An aspartate perched beside a stretch of helical leucines marks this site on a metalloproteinase domain-containing protein from Bdellovibrio, putting negative charge next to a nonpolar surface.

Target sequence: MLMSFVFSTQAFASAFDSLNDQKLQEQALTLLEQNAASMRLTGDVRAEEKLTEILAKVQAYNDEILTRLSEGQDLENMTSAVSHTDTKCSIDQGGKSAVCNLLISYRPLGETNVRFHVDLDDAGNAVGISNTADITRGD

Starting 82-residue minibinder: MDEEVKKYFRNFKKLIINFLKKKKGYSEKEIEEVKELLDEHFEEALEEFEKEKLKTKKEIRKFVLKVLNKADIRVREYGARR

Modelled complex:
């Protein structure tokens, strides 16, 4: 099965996306985590679903990875609901904002995509985040 | 600390190498090339770790996840070109 704790290939991004965008993706995820409690969800939102609960599943996945590595265990048969995550950001025309997508894949199947926007400074760093995140799903 | 971080990197390298050998059929030459790639990546990461002077377990774990994610991407890029 999948070996990696992060799925680096992109279901909706070209194979030519570069590692140069990784800094923006990390900055965007940090902003998302920091602001999740105050953000409103739009789109395919389930009753009582909160962004913090979605992100908590990703955190549990990351925690299980680190626990297994610290114990010298392999990553097969992990118990977390999340099987893979991937984040891609695309800089908007003008260079002042980016659209980011956090794709969360689940066991045995299913996906949640969290689409959100970040504001960029003149150096291209993510320095602000929108009030909303749009949810889409796949089975 | 520094030794715990090295343990994460060492164990990740073992898992990646075993997976590539057993499940993807990488040759011994390809395995050696991936080992070199991972060793260089983790050496750079340890230098960054020393500079950052991270103190909390939470900070260290976040740093480790960042480094492992980048390692995974680099290994996948190698695979795409082999």
């Amino acid at each position: 099965m999948l070996m990696s704790f992060v799925f680096s290939t992109q279901a909706f991004a070209s194979a030519f996306d570069s590692l140069n965008d990784q800094k923006l993706q990390e900055q965007a995820l940090t902003l998302l985590e920091q602001n999740a409690a105050s953000m409103r969800l739009t789109g395919d939102v389930r009753a009582e679903e909160k962004l913090t609960e979605i992100l908590a599943k990703v955190q549990a996945y990351n925690d299980e990875i680190l626990t297994r590595l610290s114990e010298g265990q392999d990553l097969e048969n992990m118990t977390s609901a999340v099987s893979h995550t991937d984040t891609k950001c695309s800089i908007d025309q003008g260079g002042k904002s980016a659209v980011c997508n956090l794709l969360i894949s689940y066991r045995p199947l299913g996906e949640t995509n969290v689409r959100f926007h970040v504001d960029l400074d003149d150096a291209g760093n993510a320095v602000g985040i929108s009030n909303t995140a749009d949810i889409t799903r796949g089975d | 600390m520094d030794e715990e971080v090295k343990k994460y990197f060492r164990n990740f390298k073992k898992l990646i190498i075993n997976f590539l050998k057993k499940k993807k059929g990488y040759s011994e030459k390809e395995i050696e090339e991936v080992k070199e790639l991972l060793d260089e990546h983790f050496e750079e990461a340890l230098e960054e770790f020393e500079k950052e002077k991270l103190k909390t377990k939470k900070e260290i774990r976040k740093f480790v996840l960042k480094v492992l994610n980048k390692a995974d991407i680099r290994v996948r890029e190698y695979g795409a070109r082999r």

All structures and rankings here come from predictions of the interface, with no affinity measured. Initially, binder helix 1 rests against target L66, L69, S70, D74 and L75, while helix 3 pairs its R61 with that aspartate, D63.

What does L15M do in binder helix 1? The variant ranks about the same and is not kept. Methionine retains leucine's contacts with target D74 and L75 and also reaches L69, but the extra nonpolar contact brings no evident benefit.

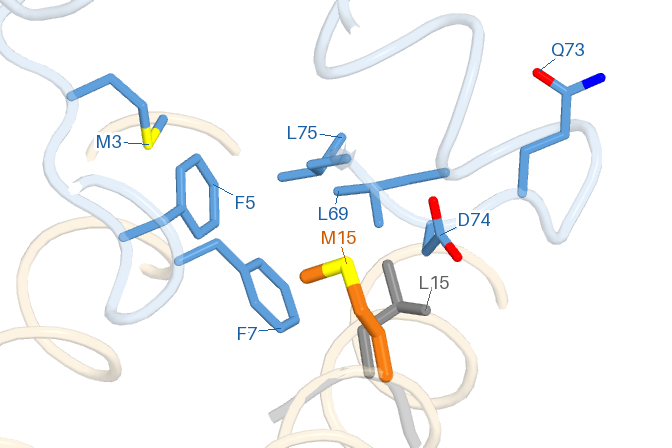
L15M near target L69, D74 and L75, with the old side chain gray, the new one orange and target residues blue. Here and below, any dashes link polar atoms that lie close in one sampled model; the description keeps to bonds found in a majority of the models.

How does L68F+R76D fare in helix 3? It ranks worse than the start. The larger F68 reaches target F7 and L69, while D76 trades arginine's hydrogen bond to target S8 for contact with M1. The lost bond may outweigh the added packing, though neither mutation is tested alone.

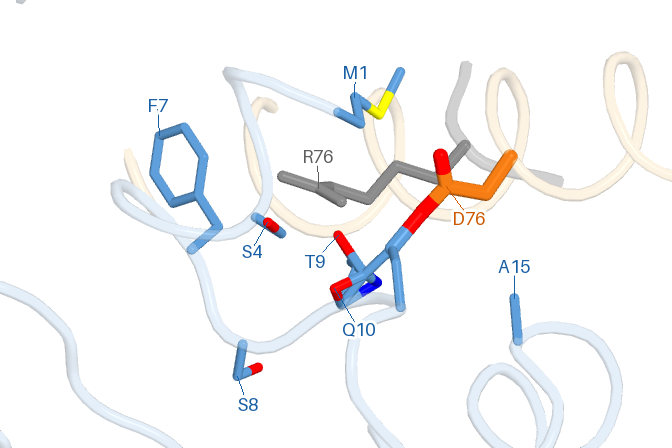
R76D with target M1, F7 and S8.

What follows from K62Q+I73T, also in helix 3? The ranking is worse. Binder K62 only grazes target T30, whereas Q62 hydrogen-bonds to E33. Position 73 exchanges a faint contact with target Q22 for one with A15, and the binder shifts. Removing positive charge near a glutamate may cost more than the hydrogen bond returns.

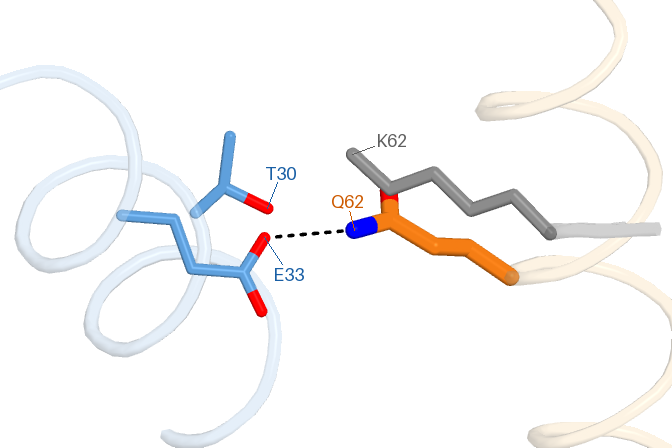
K62Q beside target T30 and E33.

And K66F+E77D, on the same helix? This variant ranks far worse. Beforehand, binder K66 lies against target E26 and E77 brushes target L19; afterward, the binder cannot be placed reliably. Losing a positive side chain beside E26 is a plausible cause, but there are no dependable new contacts to examine.

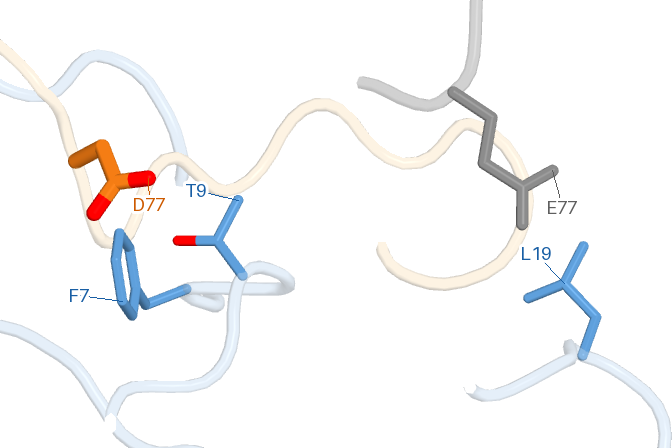
E77D near target F7, T9 and L19, with the variant laid onto the earlier pose.

What happens with F12L+L15Y in helix 1? It ranks better and becomes the best design so far. Y15 keeps the contacts with target D74 and L75 and adds a hydrogen bond to E76, something a leucine side chain cannot do. Position 12 moves from target F5 to L69, and binder V64 and L68 settle against the leucine patch. Either mutation could contribute.

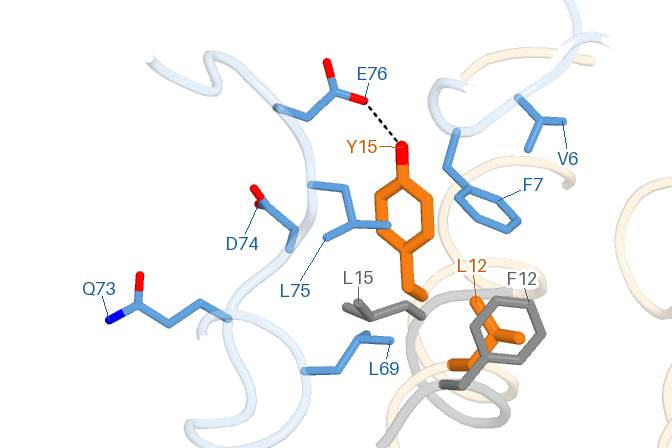
F12L+L15Y among target L69, D74, L75 and E76.

From there, how does L12F+K66R compare? It ranks better, so the best design so far now carries L15Y+K66R, with F12 restored. Position 12 touches target L69 either way. In helix 3, K66 merely rests on target E26, whereas R66 forms a salt bridge with it, lies along Q22 and K23, and hydrogen-bonds to the L19 backbone. The pose adjusts, and binder E52 pairs with target K23 as V64 and L68 lose their packing. Arginine's broad, charged tip likely helps, though its effect is not isolated.

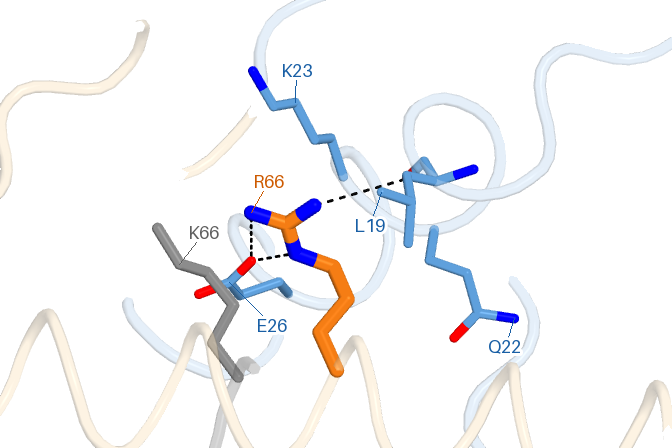
K66R among target L19, Q22, K23 and E26.

Where does R66I+R74L in helix 3 land? It ranks worse than the best design so far. I66 still touches target Q22 and E26 but cannot supply the salt bridge or backbone hydrogen bond. L74 meets target A15, where arginine only skimmed S18, which apparently fails to compensate.

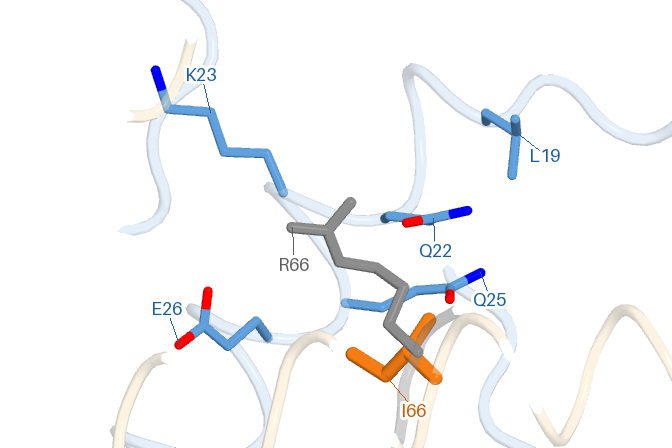
R66I near target Q22, Q25 and E26.

What about F19I+F63W, in helices 1 and 3? The pair ranks worse. I19 meets target E76 more fully than phenylalanine does, while W63 loses a faint contact with target E26. The binder shifts, and its E52 bridge to target K23 breaks, which may explain the decline.

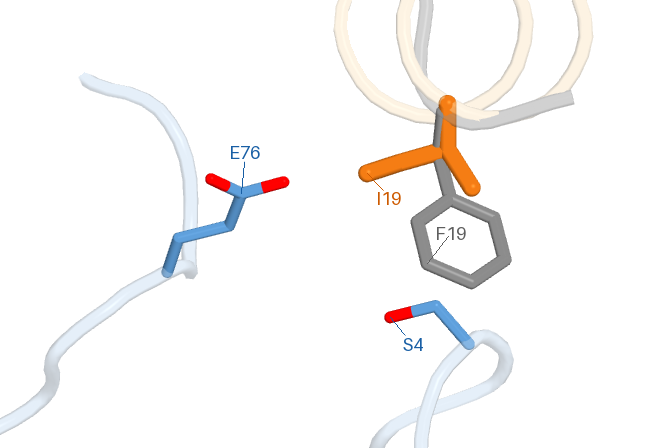
F19I near target S4 and E76, with the old binder laid onto the new pose.

How does K24G+K62R turn out? It ranks worse. Binder loop position 24 has no lasting target contact in either form. In helix 3, R62 keeps the salt bridge to target E33 but loses lysine's hydrogen bond to T30. In the altered pose, binder K22 gains a bridge to target E76, while E52 loses its own. Preserving charge may be insufficient, or glycine may loosen the loop.

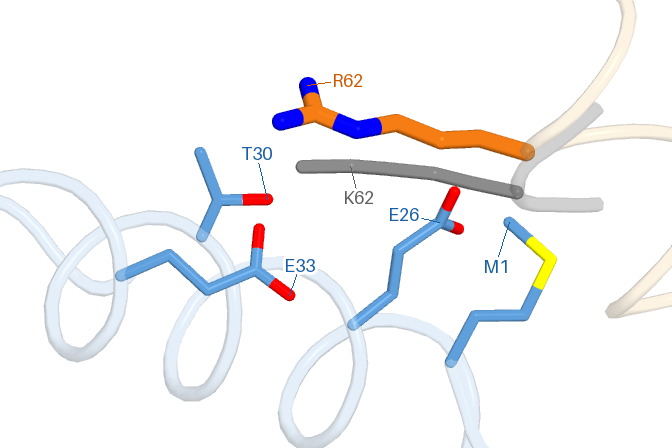
K62R beside target E26, T30 and E33.

What comes of A45R+R76K, in helices 2 and 3? A worse ranking results. Binder A45 and R76 only graze target L19 and M3, respectively, and neither replacement holds a contact. The cost may be indirect, since the binder moves and its E52 separates from target K23.

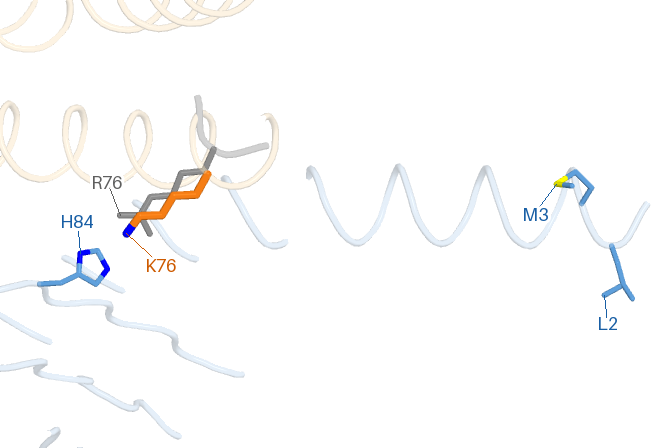
R76K with target L2, M3 and H84.

What is the effect of K7I in helix 1? The ranking is essentially unchanged, and K7 stays. Lysine hydrogen-bonds to the backbone of target S70, whereas isoleucine just brushes L69 and S70. That bond therefore seems dispensable.

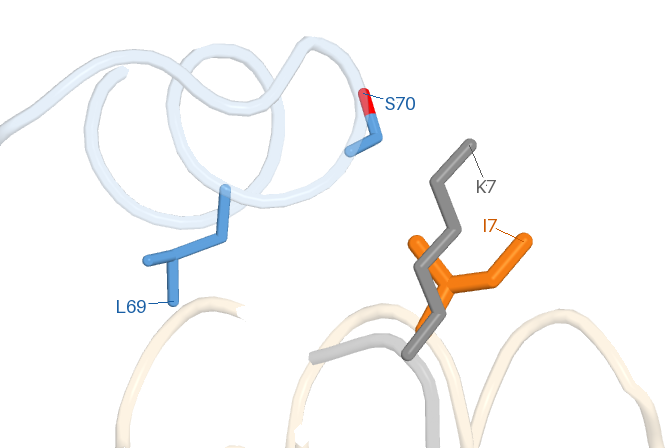
K7I beside target L69 and S70.

How does F19R fare, farther along helix 1? It ranks better and joins L15Y+K66R in the best design so far. Both side chains scarcely reach target E76, so direct contact does not explain the gain. Binder Y15 now nestles against E76 and binder E44 against target L19, although R66 approaches the like-charged target K23. Longer-range attraction to the acidic loop may help.

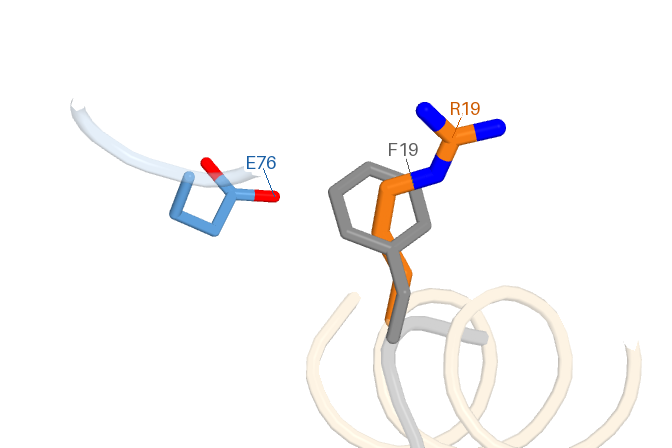
F19R near target E76.

What does E77I do in helix 3? The variant ranks worse. Glutamate has no stable contact here, while isoleucine reaches target A15 and F16. As the pose changes, however, binder R66 loses its hydrogen bond to target L19, and K70 its salt bridge to target D17. The new packing seems to displace more useful polar contacts.

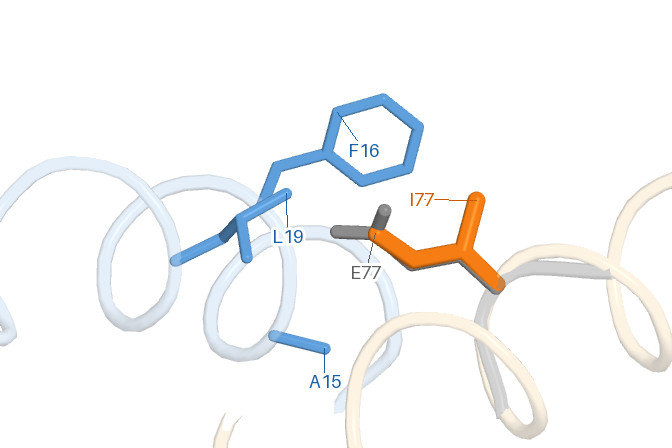
E77I near target A15, F16 and L19, with the old binder laid onto the new pose.

And K70Y+I73V, in the same helix? Together they rank worse. Binder K70 bridges to target D17 and D21, whereas neutral Y70 lies against S18 and Q22. V73 loses isoleucine's contact with target F7, and binder R74 parts from D17 in the shifted pose. Both charge pairing and packing suffer.

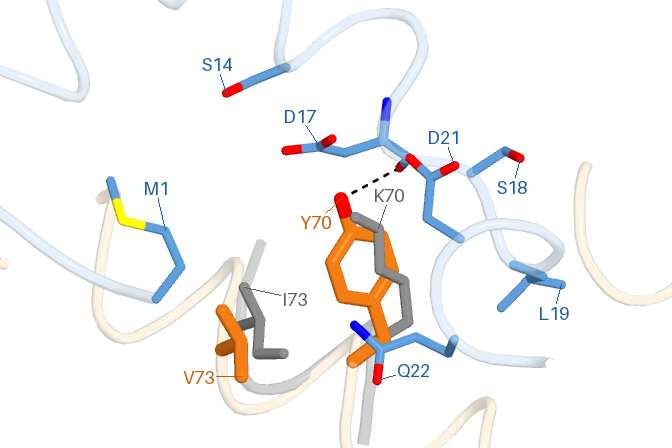
K70Y+I73V near target D17, S18, D21 and Q22.

What does I73V do alone? It too ranks worse. Shorter by a methyl group, valine no longer holds target F7, and binder R74 again loses its bridge to target D17. This mutation is enough to hurt, leaving the effect of K70Y unresolved.

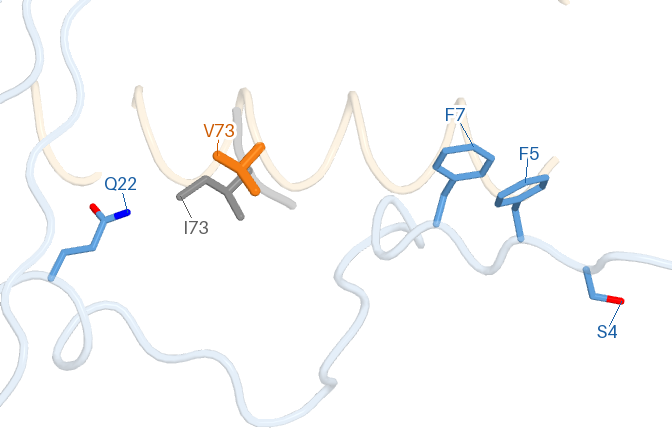
I73V near target F5, F7 and Q22.

How does R61L in helix 3 compare? It ranks far worse. Leucine preserves contact with target L66 but gives up the salt bridge to D63. The binder moves, and its N11, R66 and K70 lose contacts too, suggesting that this charge pair positions the wider interface.

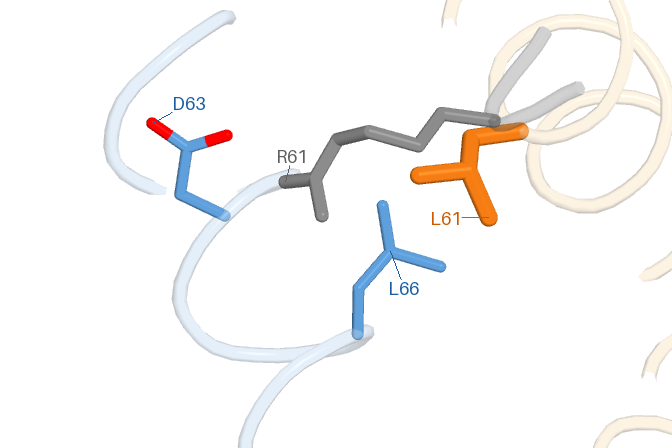
R61L beside target D63 and L66.

The best design overall is L15Y+F19R+K66R, which ranks far better than the start and has a confidently predicted interface.

Final sequence: MDEEVKKYFRNFKKYIINRLKKKKGYSEKEIEEVKELLDEHFEEALEEFEKEKLKTKKEIRKFVLRVLNKADIRVREYGARR

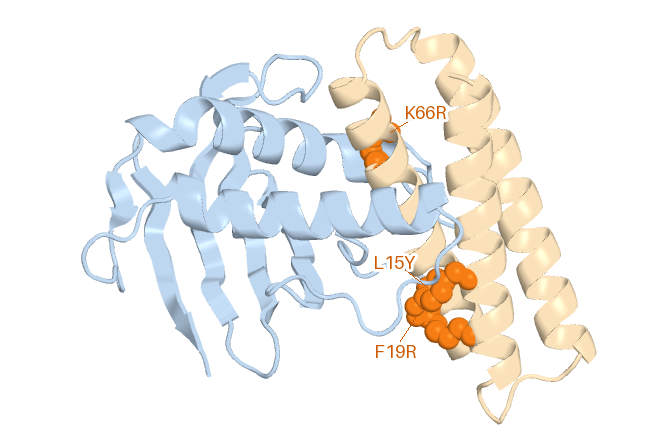
The final complex, with the target pale blue, the binder pale orange and the side chains of L15Y+F19R+K66R as orange spheres.

The predictions favor a binder that covers target L66 and L69 with aromatic or aliphatic side chains, here Y8, F12 and L65, and reaches target F7 with isoleucine at 73. Along helix 3, they favor positive side chains facing the target's acids: R61 to D63, the best-isolated case, then K62 to E33, R66 to E26, K70 to D17 and D21, and R74 to D17. Binder E52 supplies the opposite charge for target K23. Near target E76, the preferred design has a hydrogen-bonding tyrosine at 15 and an arginine at 19, while position 7 tolerates isoleucine. The predictions disfavor replacing the helix 3 charges with nonpolar groups, shortening residue 73, or adding peripheral packing that pulls established salt bridges apart.